Interviewer: A proline sits between an aspartate and a lysine in a loop of our target, a phage tail assembly protein, with helices making up much of the surrounding site.

The target reads: MALLNKDAILKADDMVFEDIPVPEWGGDIRLKTMTGTQRDAFEDKSMDQRGKDPKMNLTNFRARLLALCIVNEDGRRVFSDGEITLLGQKSANVLERLFNKAREMNGMDDKDVEELTKGFSDVPKEVSTSD

The starting minibinder reads: DDDDDDDDDDDDDEDADRRRRRRLMKRLERIIERLMKKLREIRRKLKELGDDEDAKKERMELKKEYMRLQRMVYKVMFLLAWLSIV

Structure prediction before any mutation:
Amino acid sequence: MALLNKDAILKADDMVFEDIPVPEWGGDIRLKTMTGTQRDAFEDKSMDQRGKDPKMNLTNFRARLLALCIVNEDGRRVFSDGEITLLGQKSANVLERLFNKAREMNGMDDKDVEELTKGFSDVPKEVSTSD
Amino acid sequence: DDDDDDDDDDDDDEDADRRRRRRLMKRLERIIERLMKKLREIRRKLKELGDDEDAKKERMELKKEYMRLQRMVYKVMFLLAWLSIV
């Protein structure tokens, strides 16, 4: 089993696609998993760093994920970042259904989150001060 | 402390999954609360030190820990949102 070089890594097709029927819209939607860059950007844009305490910005959270994941036959995004608000105007029930599927496809299900939280189960030791 | 009173019902996978998710969400919330308390404690200590030149090293170390904990809070908050929004 040989180690991968850069060309082999970049050529490997590691994206997952799935077509989802959406009768409310009269057709199928194709969902694609996020790239690592898209996932990092999605997380970063969910942070609200105004003020002293950490807060989340969850505005259009479902539509923001779906705009990254909905693609056409060529695998290119159908909705741009500037069009997230338009997508967010669609039926909440449909957005929820598509969001849950996109979340499942992108991993981080309940078991994955549970494993990640084991590292946070204890609050870190008391902050050390030299008083 | 963990006060989750969920009795495991392995015979119904959907109900067991929902109970597991609820326990996980509560755990994430408790982690966030504890981390936020630590962040506020560090802010208080930094305010007490002020701009004293004799405390430069202690201020720098506290700021480093603040940034580390802040990143942890954001990560845990994101996980909670990811898990809880449907």

How do we judge mutations to this binder?

Designer: Each trial is compared with the reference, the best design so far. Every structure and outcome is computed, and none has been checked by experiment.

Interviewer: What does E58L/I85D do?

Designer: It gives a large predicted loss, and the binder cannot be placed reliably. E58 only grazes the target, while I85, ending helix 2, nestles against the target's L58, F61, R62 and F99. A carboxylate probably suits that largely greasy pocket poorly, though the mutations come together.

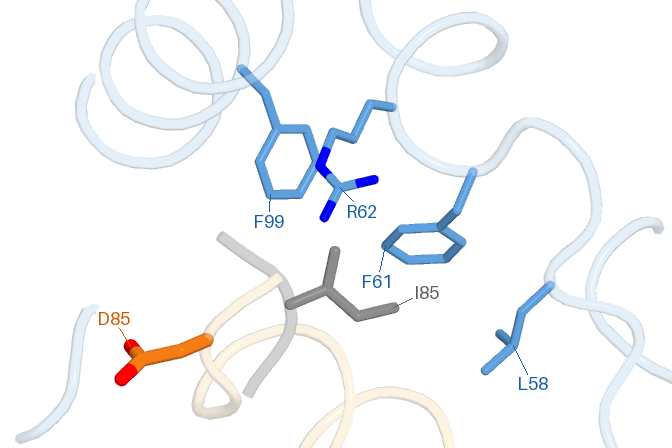
I85D overlaid on the earlier pose near target L58, F61, R62 and F99, with the old side chain gray, the new orange and target residues blue. In every panel, a dashed line is a polar contact in that particular model; the discussion ignores those that don't recur across predictions.

Interviewer: And R40H/E65Q?

Designer: That outperforms in silico and becomes the reference. Neither original residue has a lasting contact. Now H40, on helix 1, rests against the target's D53 and hydrogen bonds to it, while Q65 brushes target V127 and S128. The histidine seems the likelier contributor, but is not isolated.

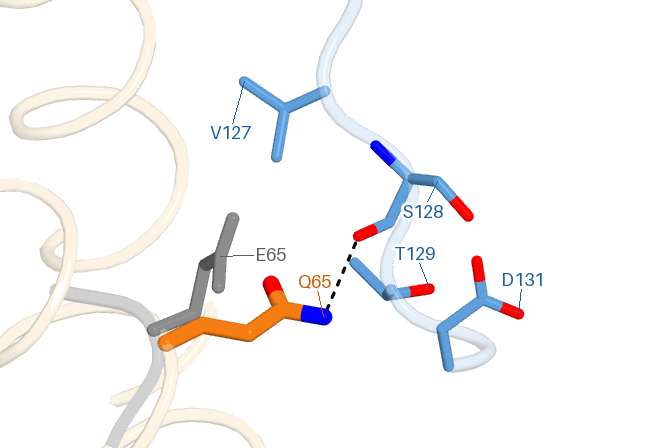
E65Q with target V127, S128, T129 and D131.

Interviewer: What about L39F/H40L/R43Y/I85L?

Designer: It is far inferior by the score, with no dependable pose. It removes the side chains through which H40 and R43 bond to the target's D53, and reshapes those touching target P54 and F99. Losing polar partners for that aspartate may be part of the cost.

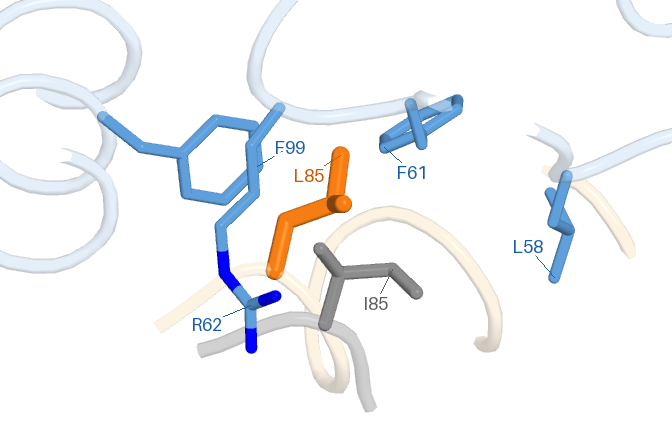
I85L overlaid on the earlier pose near target L58, F61, R62 and F99.

Interviewer: How does R20M/R21Q/L28Y/L83F fare?

Designer: It comes out level, so the reference stays. The pose shifts: Q21 gives up the salt bridge to target D110, Y28 moves from target T117 to V113, and F83 reaches target M108. Binder R27 gains a salt bridge to target E114, so the exchanges may cancel.

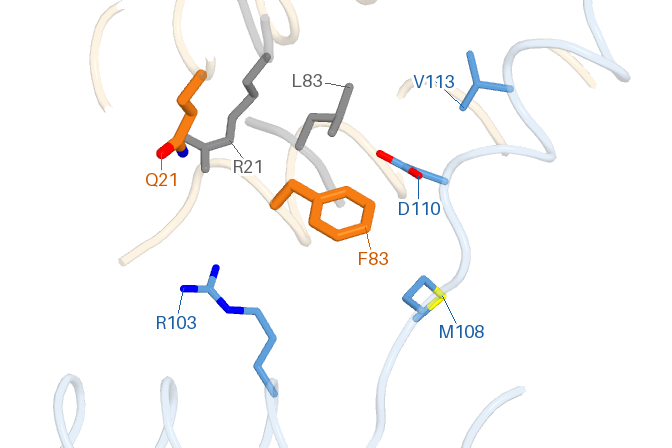
L83F and R21Q with target R103, M108, D110 and V113.

Interviewer: What happens with M36Y/K75I?

Designer: The pair is predicted to diminish binding sharply. Y36 still touches the target's D53 and P54, even adding a hydrogen bond to the proline's backbone, and I75 still meets target F120. Binder K38 leaves target V123, but the contacts hardly explain such a drop.

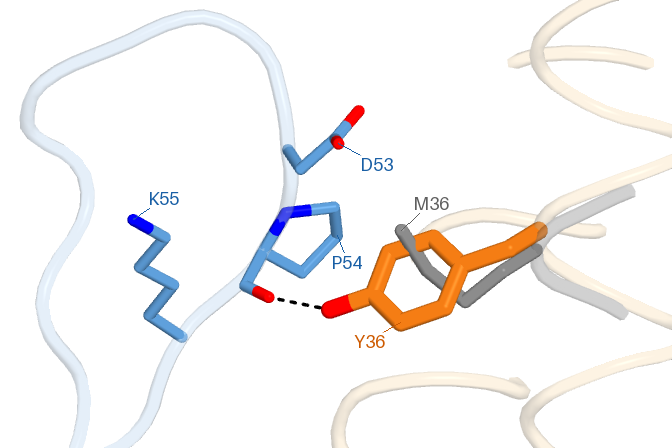
M36Y with target D53, P54 and K55.

Interviewer: And E61M/Y74K/F78V/L79R?

Designer: It underperforms badly in silico. On helix 2, K74 keeps target M47 but loses Q49, P54 and the hydrogen bond to D48's backbone. The smaller V78 no longer reaches target S46 or M56. R79 trades target F120 for a salt bridge to D112, close to the target's like-charged R39. Thinner hydrophobic packing is a plausible cause.

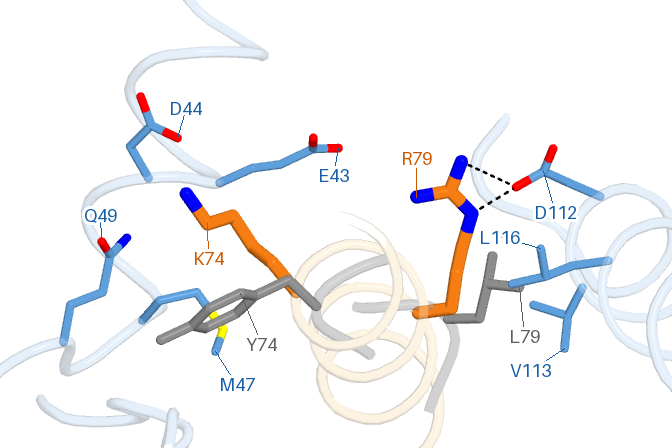
L79R and Y74K with target E43, M47, Q49, D112, V113 and L116.

Interviewer: What does Y74E do alone?

Designer: It brings a large predicted loss and leaves the pose uncertain. The tyrosine lies across the target's M47, Q49 and P54 and bonds to the backbone of D48. I infer that a negative charge is unwelcome beside that aspartate and those nonpolar side chains.

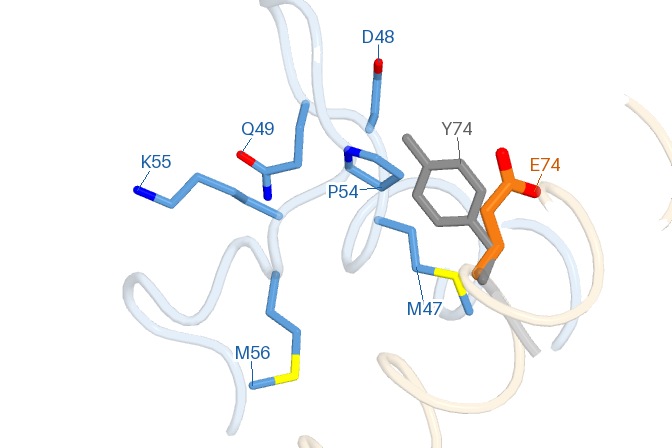
Y74E with target M47, D48, Q49, P54, K55 and M56.

Interviewer: What about E41T?

Designer: The prediction is essentially unchanged. Neither side chain at this helix 1 position holds a contact with the target, which probably explains the indifference.

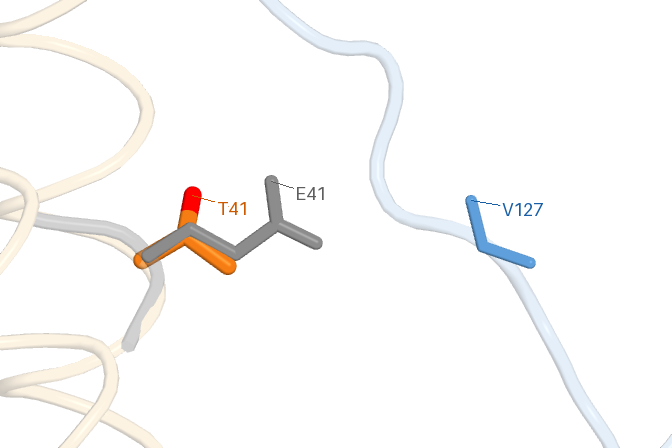
E41T with target V127.

Interviewer: How about R21A/Q65L/Y74V/F78N?

Designer: By the score it is much inferior, and no trustworthy pose emerges. Gone are R21's salt bridge to target D110 and both rings beside target M47. A small polar asparagine seems a poor substitute for F78 against target M56, though blame cannot be divided.

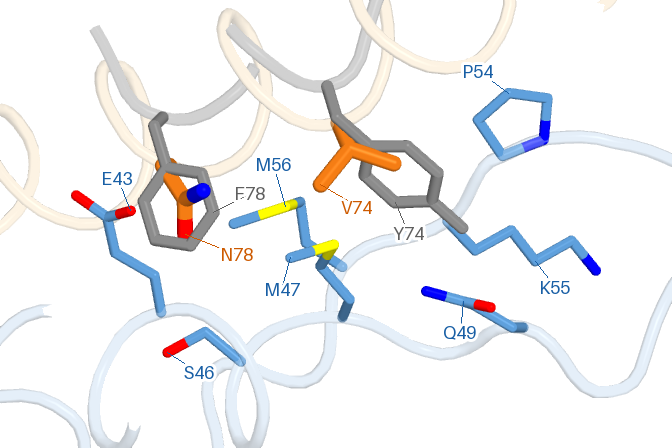
F78N and Y74V overlaid on the earlier pose near target E43, S46, M47, Q49, P54 and M56.

Interviewer: And K38V?

Designer: It is a tie in silico. The lysine, on helix 1, runs along the target's V123, P124 and K125, bonding to P124's backbone. Valine instead touches target K125, E126 and V127. This tail of the target appears to accept either arrangement.

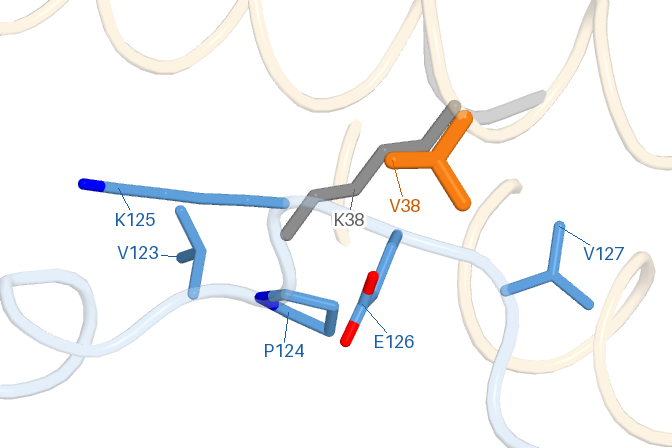
K38V with target V123, P124, K125, E126 and V127.

Interviewer: What comes of L35H/F78Y?

Designer: A steep predicted loss, without a credible pose. L35 touches the target's V123, and F78 fits among target E43, S46, M47 and M56. Both mutations put polar groups into packed positions, where shedding water may be costly, and either could be responsible.

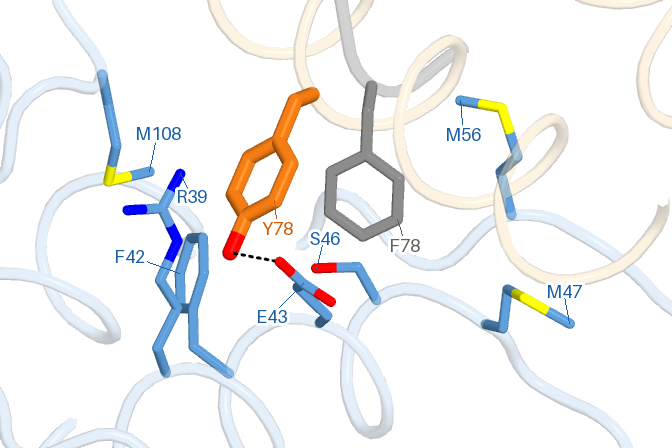
F78Y with target R39, F42, E43, S46, M47, M56 and M108.

Interviewer: What about Q65L by itself?

Designer: It makes no appreciable predicted difference. Leucine drops glutamine's faint contact with target V127 and S128, suggesting that contact is worth little.

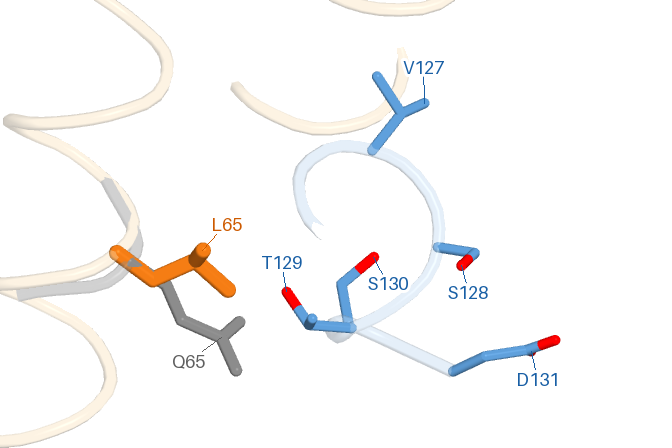
Q65L with target V127, S128, T129, S130 and D131.

Interviewer: And I31L/K38V/Y74R/V86A?

Designer: It scores on a par with the reference, which stays. L31 keeps target F120 and adds V123, V38 again shifts along the tail, and A86 remains marginal. R74 retains only target M47, so tyrosine is dispensable there, at least in this company. That fits glutamate's charge being the earlier problem.

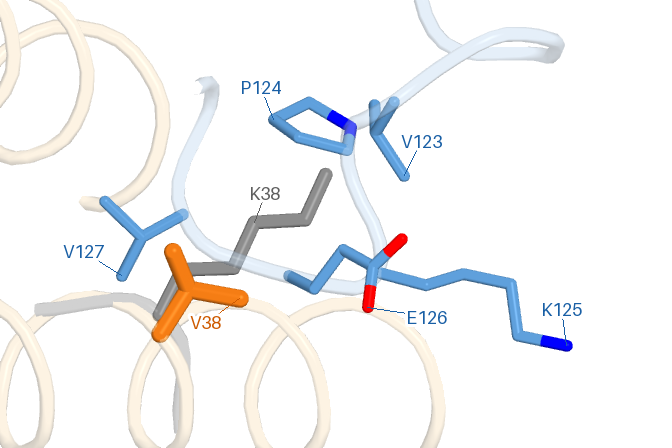
K38V with target V123, P124, K125, E126 and V127.

Interviewer: How does K38E/F78L/A81Q/I85R do?

Designer: It is predicted to diminish binding greatly, and its placement is unreliable. F78 loses its ring, glutamine replaces the small A81 against target L58, and arginine enters I85's pocket beside target R62. Crowding and charge repulsion are both possible.

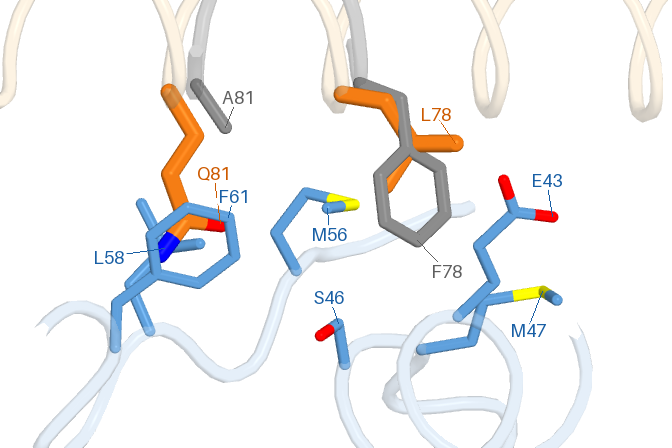
F78L and A81Q overlaid on the earlier pose near target E43, S46, M47, M56, L58 and F61.

Interviewer: What of M72V/K75V/M77W/W82Y?

Designer: In silico it underperforms by a wide margin, again with no settled pose. M72 and K75 touch the target's F120, M77 meets target P54 and M56, and W82 sits among target F42, F61, L65, F99, R103 and M108. Tyrosine may underfill that pocket, but all these mutations resize contacting side chains.

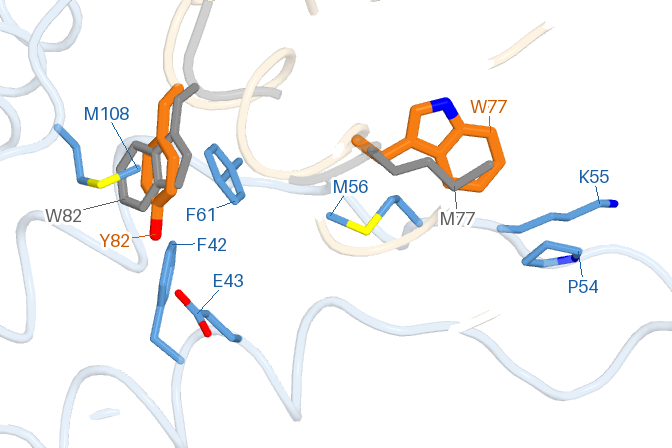
W82Y and M77W with target F42, E43, P54, K55, M56, F61 and M108.

Interviewer: And V73I?

Designer: That is a predicted gain, and it becomes the reference. Both side chains reach from helix 2 to the target's P54, and isoleucine's extra carbon may cover the ring more snugly. Binder R43 also settles against target K52, while binder Y66 loses its hydrogen bond there.

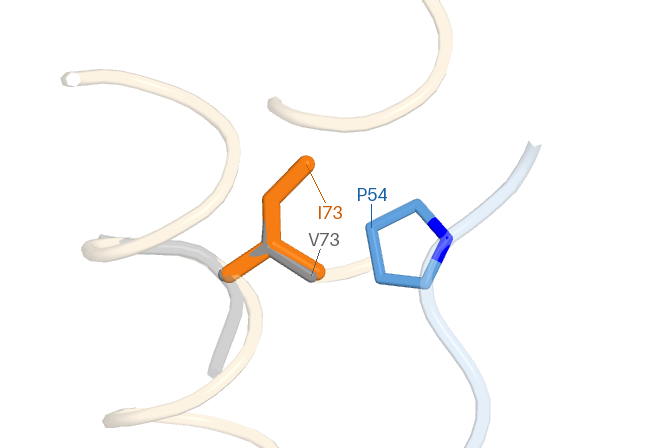
V73I with target P54.

Interviewer: What does I73Q do?

Designer: It is greatly inferior by the score. Glutamine still touches target P54, but binder M36 and L39 lose that proline, and H40 no longer rests against target D53. An amide seems to disturb the hydrophobic cluster that valine and isoleucine support.

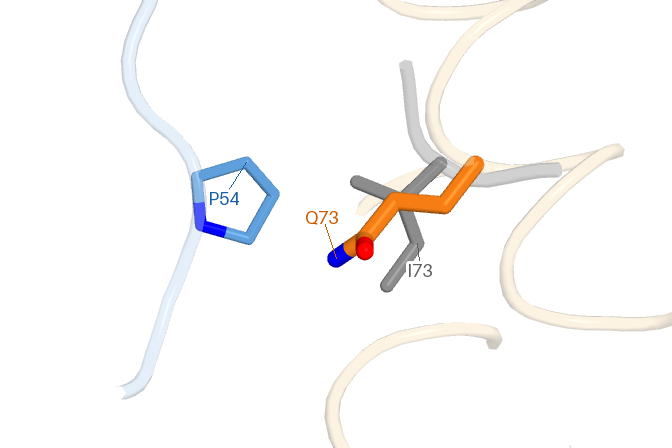
I73Q with target P54.

Interviewer: And L28Q/E61R/I85F/V86A?

Designer: It is predicted to boost binding and is carried forward. Q28 keeps its contact with target T117 and adds a hydrogen bond. F85 occupies the pocket of target L58, F61, R62 and F99, with a hydrogen bond to R62's backbone. R61 and A86 only skim the target. The ring may fill that pocket better, but no mutation can claim the gain alone.

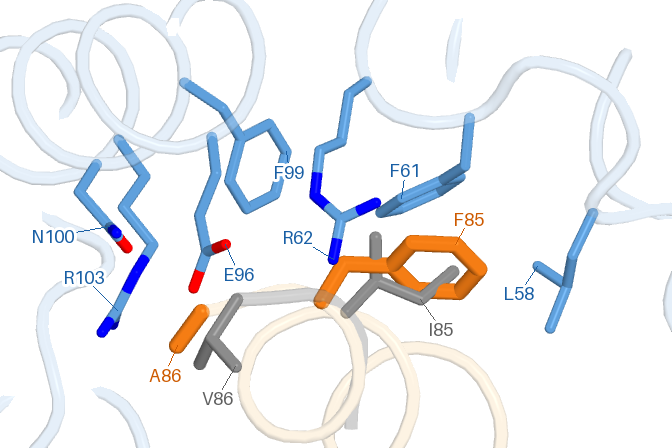
I85F and V86A with target L58, F61, R62, E96, F99, N100 and R103.

Interviewer: Which design is best overall?

Designer: That last one, carrying L28Q/R40H/E61R/E65Q/V73I/I85F/V86A. It is far superior to the start by the score, with a confidently predicted interface.

Its sequence is: DDDDDDDDDDDDDEDADRRRRRRLMKRQERIIERLMKKLHEIRRKLKELGDDEDAKKERMRLKKQYMRLQRMIYKVMFLLAWLSFA

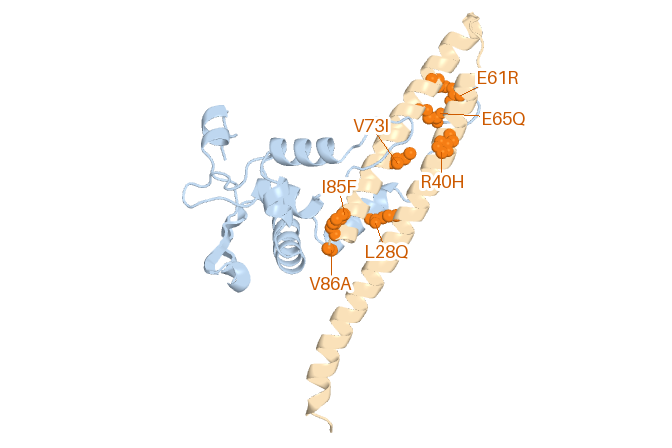
The final complex, with the target pale blue, the binder pale orange and side chains that differ from the start as orange spheres.

Interviewer: So what does this target want from a binder?

Designer: The predictions favor a nonpolar cradle for the target's P54, built from binder M36, L39, M77 and especially I73, with H40 and R43 as polar partners for target D53. They favor aromatic F78, W82 and F85 against the hydrophobic surface around target F42, F61 and F99, although those preferences come from combined mutations. Binder I31, M72 and L79 cover target F120, and Q28 offers target T117 a hydrogen bond.

Binder positions 38, 41 and 65 tolerate the single changes tried. The clearest things to avoid are glutamine at 73 and a negative charge at 74. With less certainty, the predictions also discourage charges at 85 and smaller or more polar side chains at 78.